Designing a minibinder against a Sphingomonadaceae addiction module antidote protein

A phenylalanine on a loop near the N terminus is the landmark of this site on the addiction module antidote protein from Sphingomonadaceae. Beside it lies a helical surface bearing tyrosines, a histidine and a lysine, with acidic residues around the rim.

The target sequence is: MKTMVETIPFGIADELGDDETLVLYLDEALASGDPAYFAHALGKVAKVRGMTKVAREAGLSRGSLYAALSEDGNPTLATLMEVMKTLGLRLSAAPMKRAA

The starting binder, 81 residues long, is: MSKIEVLKESDDGKTLGIKVIDDNGNEHYFAIIVVEYEGEEIYSEMEVKDEKSIEDNFEEYERILQNDIKAIERVLKKKKQ

Predicted complex (target, then binder):
Amino acid sequence: MKTMVETIPFGIADELGDDETLVLYLDEALASGDPAYFAHALGKVAKVRGMTKVAREAGLSRGSLYAALSEDGNPTLATLMEVMKTLGLRLSAAPMKRAA
Amino acid sequence: MSKIEVLKESDDGKTLGIKVIDDNGNEHYFAIIVVEYEGEEIYSEMEVKDEKSIEDNFEEYERILQNDIKAIERVLKKKKQ
């Protein structure tokens, strides 16, 4: 709008090859407390790392992985843990800030 | 040559539901958000199933994309340090 030079909008996908950025991004998604958004964010990460590779290593078909990580998906805990493991990550618990 | 049709737009104009027709005539549907952050445009998008999904779920898609934008901004802020 104001300037047209170098009008390439930034999307996070190009940065998710970097492990530090990937962890920061997923941590922000978890902190949101929004399951649909977290599934979406994990889906972006899986696509960047290779949907076929992630599905194979997690023991899933590509179709099952796509469906589980869609905005309408309801992945099992086992699916989440296997996908996270494929990415070199584990789930952990942290206290929430006091919501009252 | 892809063709793009805007199907829905949020009140603030930042979030759009779009139909994309590729060169083979295949239809693809997306929700997309574009915002300005520190003088640059950043975006997030999600592919959705069909036009009815956009009509029925636009506010849910907008919420997901807004959360993603917030996460992206926080990542960018941390990496600028």
């Amino acid at each position: 709008m104001k300037t047209m030079v170098e009008t390439i909008p930034f999307g996070i996908a190009d940065e998710l090859g970097d492990d530090e950025t990937l962890v920061l991004y997923l941590d922000e998604a978890l902190a949101s407390g929004d399951p649909a958004y977290f599934a979406h964010a994990l889906g972006k990460v899986a696509k960047v790392r290779g949907m076929t590779k992630v599905a194979r290593e997690a023991g899933l078909s590509r179709g099952s992985l796509y469906a589980a990580l869609s905005e309408d998906g309801n992945p099992t805990l086992a699916t989440l843990m296997e996908v996270m493991k494929t990415l070199g990550l584990r789930l952990s618990a942290a206290p929430m800030k006091r919501a009252a | 040559m892809s063709k793009i049709e805007v199907l829905k737009e949020s009140d603030d104009g930042k979030t759009l539901g779009i139909k994309v027709i590729d060169d083979n005539g295949n239809e693809h549907y997306f929700a997309i958000i574009v915002v300005e952050y520190e003088g640059e445009e950043i975006y997030s998008e999600m592919e959705v199933k069909d036009e009815k999904s956009i009509e029925d779920n636009f506010e849910e898609y907008e919420r997901i994309l807004q959360n993603d934008i917030k996460a992206i901004e926080r990542v960018l802020k941390k990496k600028k340090q």

Every structure and every shift in binding described here is computed, and none is measured. Each variant is compared with its parent, the best design up to that point.

In the starting model, the binder's fourth strand runs along the target loop, where binder Glu41 and Tyr43 make backbone hydrogen bonds with target Phe10. The binder's helix covers the neighbouring surface, placing Asp68 among target Tyr25, Tyr37 and Lys44, and its basic residues near target Asp18 and Glu28.

Tyr43Glu/Glu62Gly scores far below the parent. Binder Tyr43 lies against target Pro9, Phe10 and Gly11, whereas Glu62 has no lasting contact, and the variant cannot be placed reliably on the target. Losing the ring could loosen the strand, and glycine could destabilize the helix, but the two effects cannot be separated.

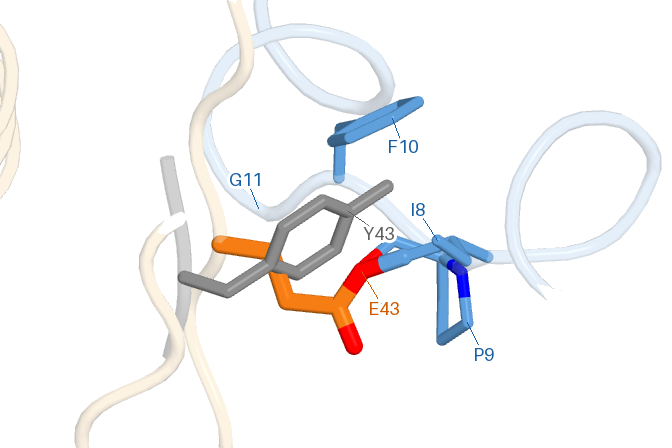
Tyr43Glu beside target Ile8, Pro9, Phe10 and Gly11, with the old side chain gray, the new one orange and target residues blue. The close-ups each come from a single predicted structure, whose polar contacts are dashed; only those that persist from model to model count as bonds in the text.

With Glu45Lys/Tyr61Trp, the modelled interaction gets weaker. Binder Glu45 only grazes target His40 and Lys44, while the new lysine makes a backbone hydrogen bond to Lys44. Tryptophan at 61 loses most of the tyrosine's contact with target Glu71. The binder also shifts, finding new contacts with target Val5 and Pro9 while its Glu41 and Ile42 let go of Phe10, which may account for the loss.

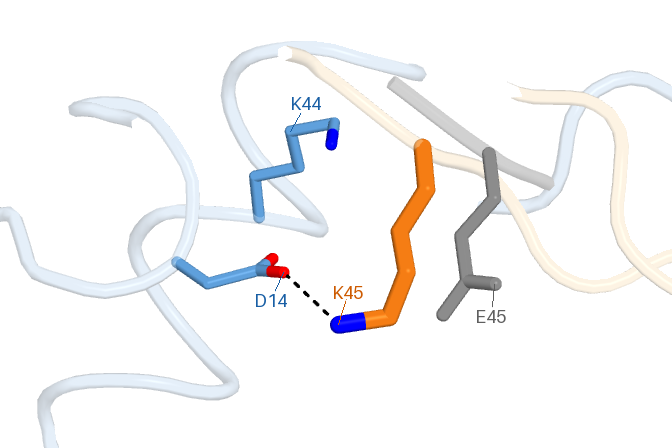
Glu45Lys with target Asp14 and Lys44.

Ser44Arg/Glu45Arg is predicted to impair binding severely. The parent's Ser44 hydrogen-bonds to target Lys44, and the variant yields no trustworthy arrangement of the complex. Two bulky cations next to that lysine probably bring both crowding and repulsion.

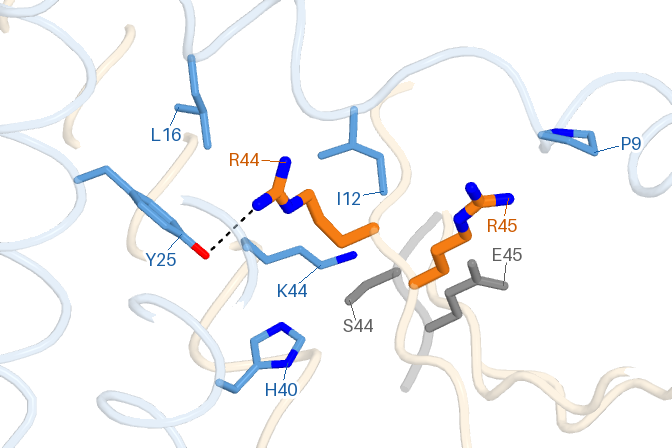
Ser44Arg/Glu45Arg with target residues including Tyr25, His40 and Lys44.

With Asn67Lys/Arg74Asn, predicted affinity rises. At binder position 67, a hydrogen bond to target Asp34 becomes a salt bridge, and the side chain still rests on Tyr37. Position 74 makes the opposite trade with target Glu28, from salt bridge to hydrogen bond. The new ion pair plausibly outweighs the lost one, though either change could be responsible. Both are carried forward.

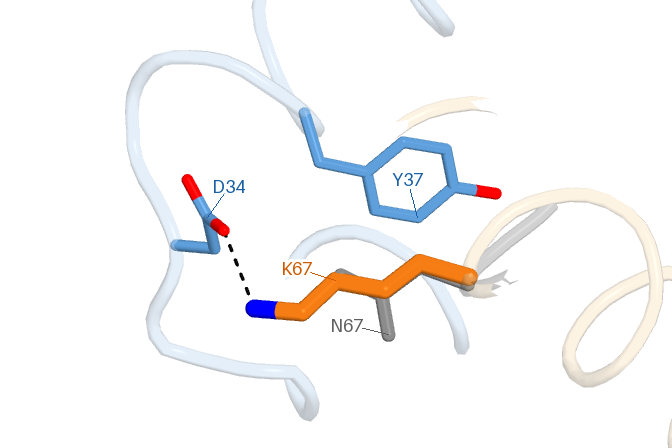
Asn67Lys beside target Asp34 and Tyr37.

Lys79Glu lowers predicted affinity sharply. Near the end of the binder helix, Lys79 forms a salt bridge with target Asp18 and a hydrogen bond with Thr21. With glutamate there, the model finds no dependable binding position, presumably because an attraction to this acidic edge has become a repulsion.

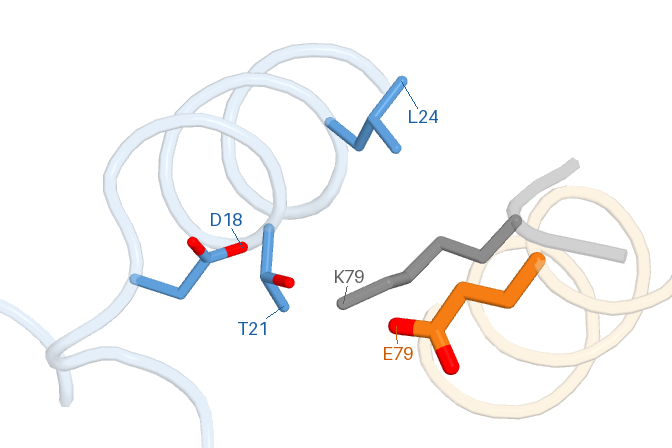
Lys79Glu, superimposed on the parent's pose, with target Asp18, Thr21 and Leu24.

Tyr61Phe/Lys78Arg scores about level with the parent and is not kept. Phenylalanine still touches target Glu71 but lacks the hydroxyl that bonds to it in the parent. Arginine retains the contacts with target Leu24 and Glu28 and adds a salt bridge to Asp27, while binder Lys49 engages target Glu71 and Asp72. The gains and the loss may cancel, or each may matter little.

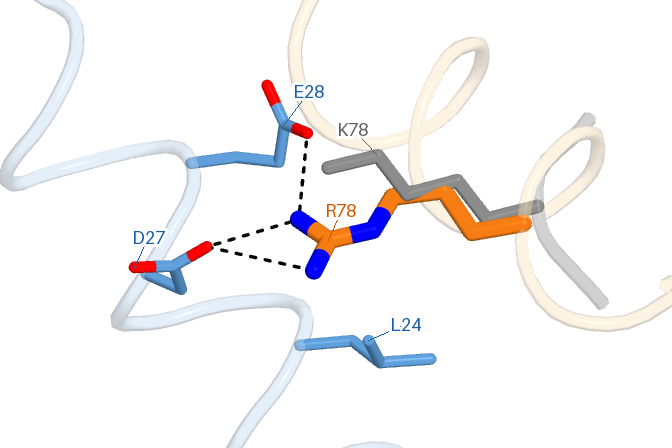
Lys78Arg with target Leu24, Asp27 and Glu28.

Met1Pro/Glu73Ile is predicted to improve binding and becomes the parent. Neither position, one at the binder's N terminus and one in its helix, holds a contact with the target before or after. Elsewhere, binder Ile64 picks up contact with target Tyr37, and binder Lys79 settles against target Thr21. The effect may be indirect, and the contacts do not explain how it arises.

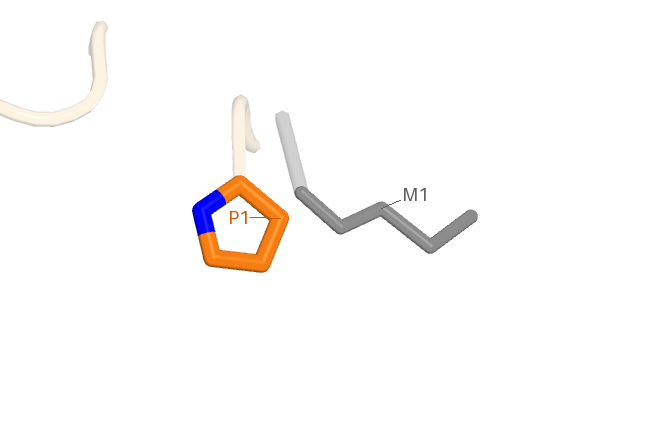
Met1Pro, with no target residue near enough to draw.

For Asp68Arg/Leu76Ala, predicted affinity is much lower. In the middle of the binder helix, Asp68 hydrogen-bonds to target Tyr25 and Tyr37 and pairs with Lys44, while binder Leu76 rests on target Phe10. The variant gives no convincing complex. Arginine would put a long cation beside the target lysine, and alanine would leave the phenylalanine less covered, so either or both could be to blame.

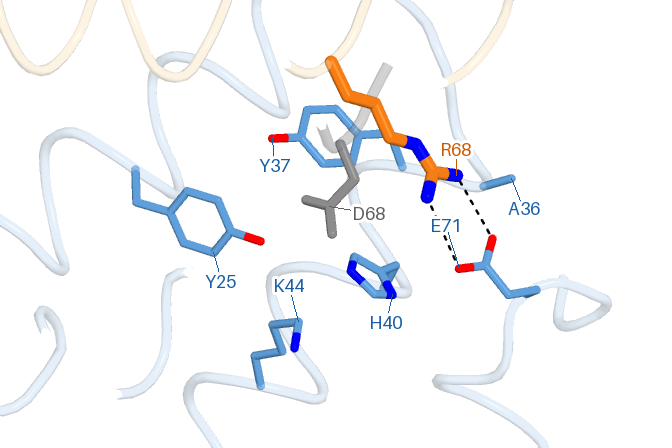
Asp68Arg with target residues including Tyr25, Tyr37, His40 and Lys44.

Glu60Trp makes the modelled interaction stronger and is kept. The glutamate on the binder helix only brushes target Ala36, whereas the tryptophan lies against target Glu71. Binder Ile64 now reaches Ala36, although a salt bridge between binder Arg63 and target Asp34 disappears. The indole probably helps by covering more surface, and removing a negative charge near an acidic loop may contribute.

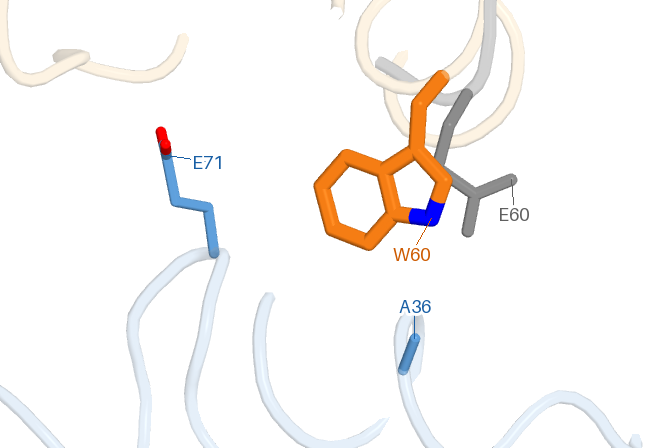
Glu60Trp with target Ala36 and Glu71.

Ile33Leu leaves predicted affinity essentially unchanged, so the parent stays. The position is on the binder's third strand, and neither side chain makes a lasting contact with the target. Exchanging two similar hydrophobic residues there presumably leaves the binding face undisturbed.

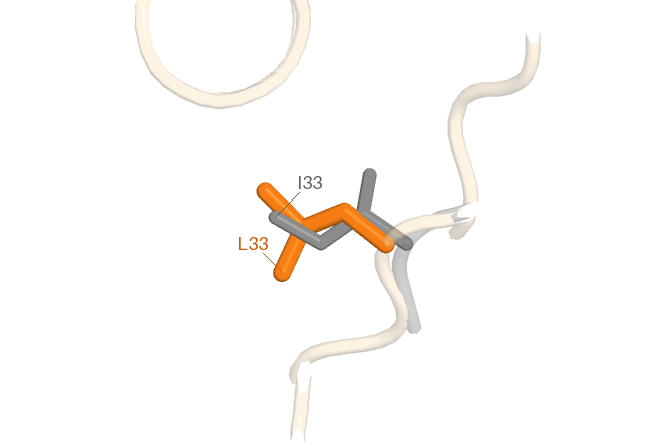
Ile33Leu, with no target residue in drawing range.

Ile21Thr scores about the same as the parent and is not carried forward. This residue, on the binder's second strand, does not engage the target in either form. Threonine is more polar but keeps the beta branching that suits a strand, which may be why it is tolerated.

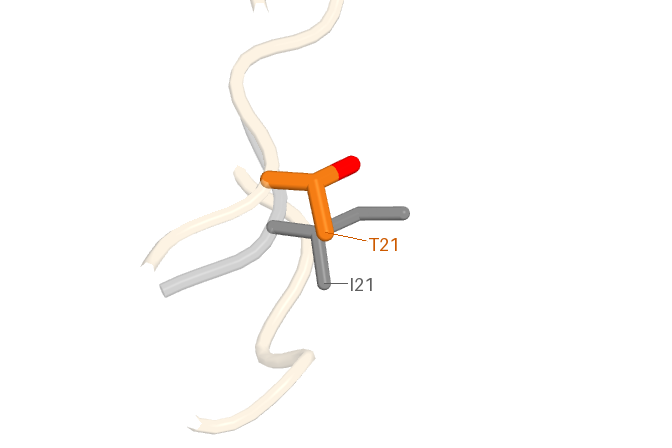
Ile21Thr, with no target residue close enough to show.

With Ser44Glu/Asn74Lys, predicted affinity falls steeply. The glutamate turns the serine's hydrogen bond with target Lys44 into a salt bridge, presses against target Gly11 and Ile12, and bonds to the Ile12 backbone. The lysine at 74 forms a salt bridge with target Glu28 where asparagine made a hydrogen bond. These contacts look favorable and do not readily explain the result. Binder Glu45 does lose its backbone hydrogen bond to target Lys44, so a larger, charged residue at 44 may strain the strand or be costly to bury, but neither change is tested alone.

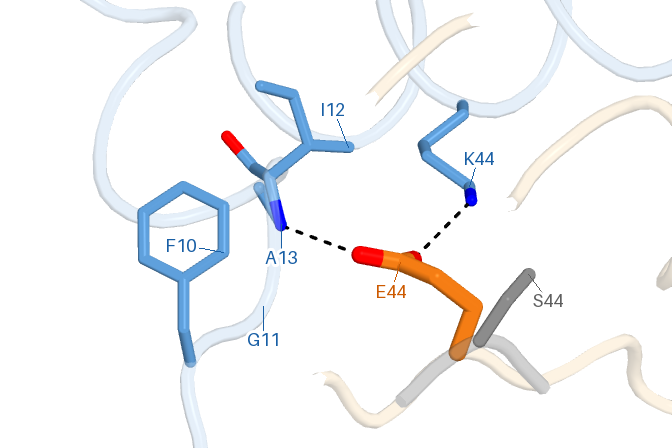
Ser44Glu with target Phe10, Gly11, Ile12, Ala13 and Lys44.

Tyr43Asn/Lys67Arg is predicted to impair binding greatly. Asparagine keeps the backbone pairing with target Phe10 and adds another hydrogen bond to that backbone, but the ring's packing against Pro9, Phe10 and Gly11 is gone. Arginine at 67 makes the same contacts with target Asp34 and Tyr37 as lysine. The missing ring is therefore the likelier cause, in keeping with the earlier variant containing Tyr43Glu, although both carry a second change.

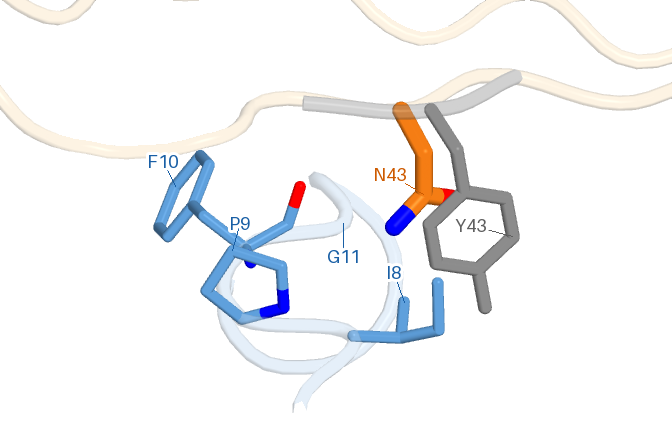
Tyr43Asn beside target Ile8, Pro9, Phe10 and Gly11.

Asp68Asn scores far below the parent. The amide is nearly the same size as the carboxylate and still touches and hydrogen-bonds to target Tyr25 and Tyr37, but it cannot form the salt bridge with target Lys44. Binder Ser44 also loses its bond to that lysine, which pairs with binder Glu45 instead. Because this single change preserves shape, it points to the negative charge at 68 as the important feature.

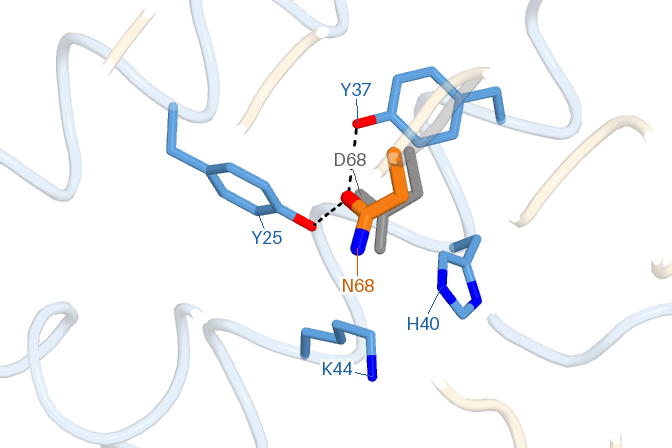
Asp68Asn among target Tyr25, Tyr37, His40 and Lys44.

With Glu40Asp/Lys79Glu, the modelled interaction gets much weaker. Binder position 40, on the fourth strand, has no persistent contact either way. Glutamate at 79 keeps the hydrogen bond to target Thr21, but loses the salt bridge to Asp18 and sits near the like charge of target Glu15. Further away, binder Ser44 and Asp68 both release target Lys44, and binder Ala71 leaves target Tyr37. Since Lys79Glu alone is very damaging in an earlier parent, the charge reversal is probably the main cause here too.

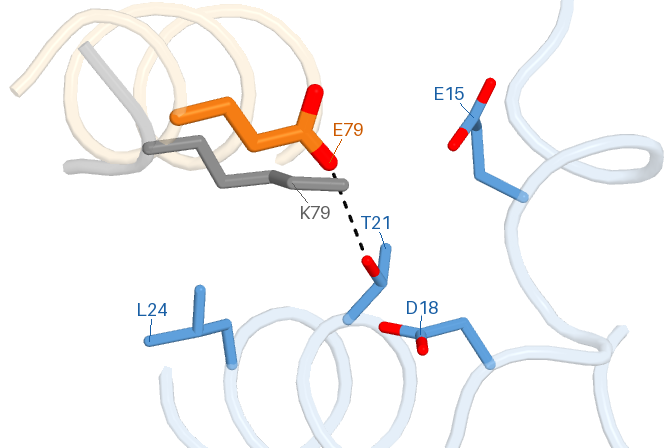
Lys79Glu with target Glu15, Asp18, Thr21 and Leu24.

Asp68Ser brings a large fall in predicted affinity. Serine keeps only the hydrogen bond to target Tyr25, giving up Tyr37 and the salt bridge with Lys44. The binder shifts, and although it finds new contacts with target Val5 and Ile8, its strand loses the backbone pairing with Phe10. This suggests that the aspartate also helps hold the whole binder in register.

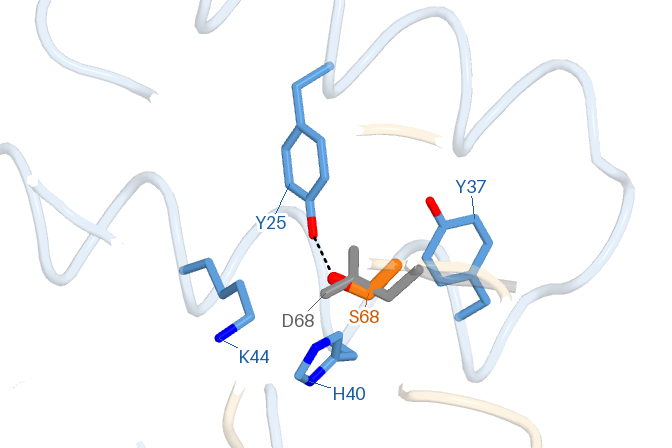
Asp68Ser among target Tyr25, Tyr37, His40 and Lys44.

The best design overall carries Met1Pro/Glu60Trp/Asn67Lys/Glu73Ile/Arg74Asn. It scores far above the starting binder, and its interface is modelled with confidence.

Its sequence is: PSKIEVLKESDDGKTLGIKVIDDNGNEHYFAIIVVEYEGEEIYSEMEVKDEKSIEDNFEWYERILQKDIKAIINVLKKKKQ

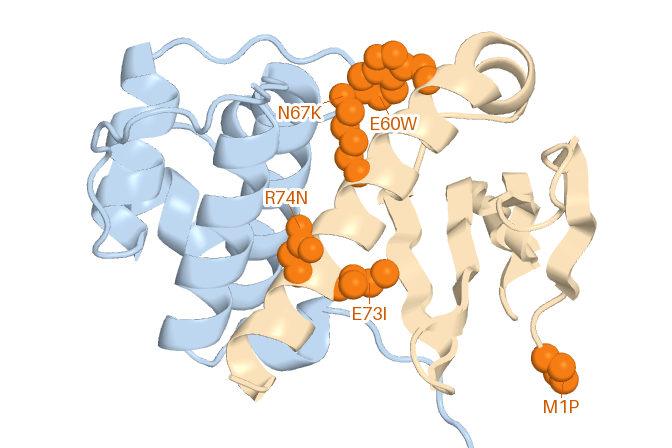
The whole final complex, with the target pale blue, the binder pale orange and the side chains that differ from the start as orange spheres.

The predictions favor a binder that pairs a strand with the backbone of target Phe10 and surrounds that loop with nonpolar surface, using an aromatic ring at binder position 43 together with Ile42, Ile72 and Leu76. At the centre they favor aspartate at 68, facing target Tyr25, Tyr37 and Lys44, and a small polar residue such as serine at 44. Along the acidic rim, the favored design has lysine at 79 for target Asp18, lysine at 67 for target Asp34, either lysine or arginine at 78 and asparagine at 74 for target Glu28, and tryptophan at 60 beside tyrosine or phenylalanine at 61 for target Glu71.

The changes most clearly predicted to hurt are removing the negative charge at binder position 68 and placing an acid at 79. Paired changes also argue against losing the ring at 43 or putting a long charged side chain at 44, even when the replacement gains a hydrogen bond or salt bridge in the model.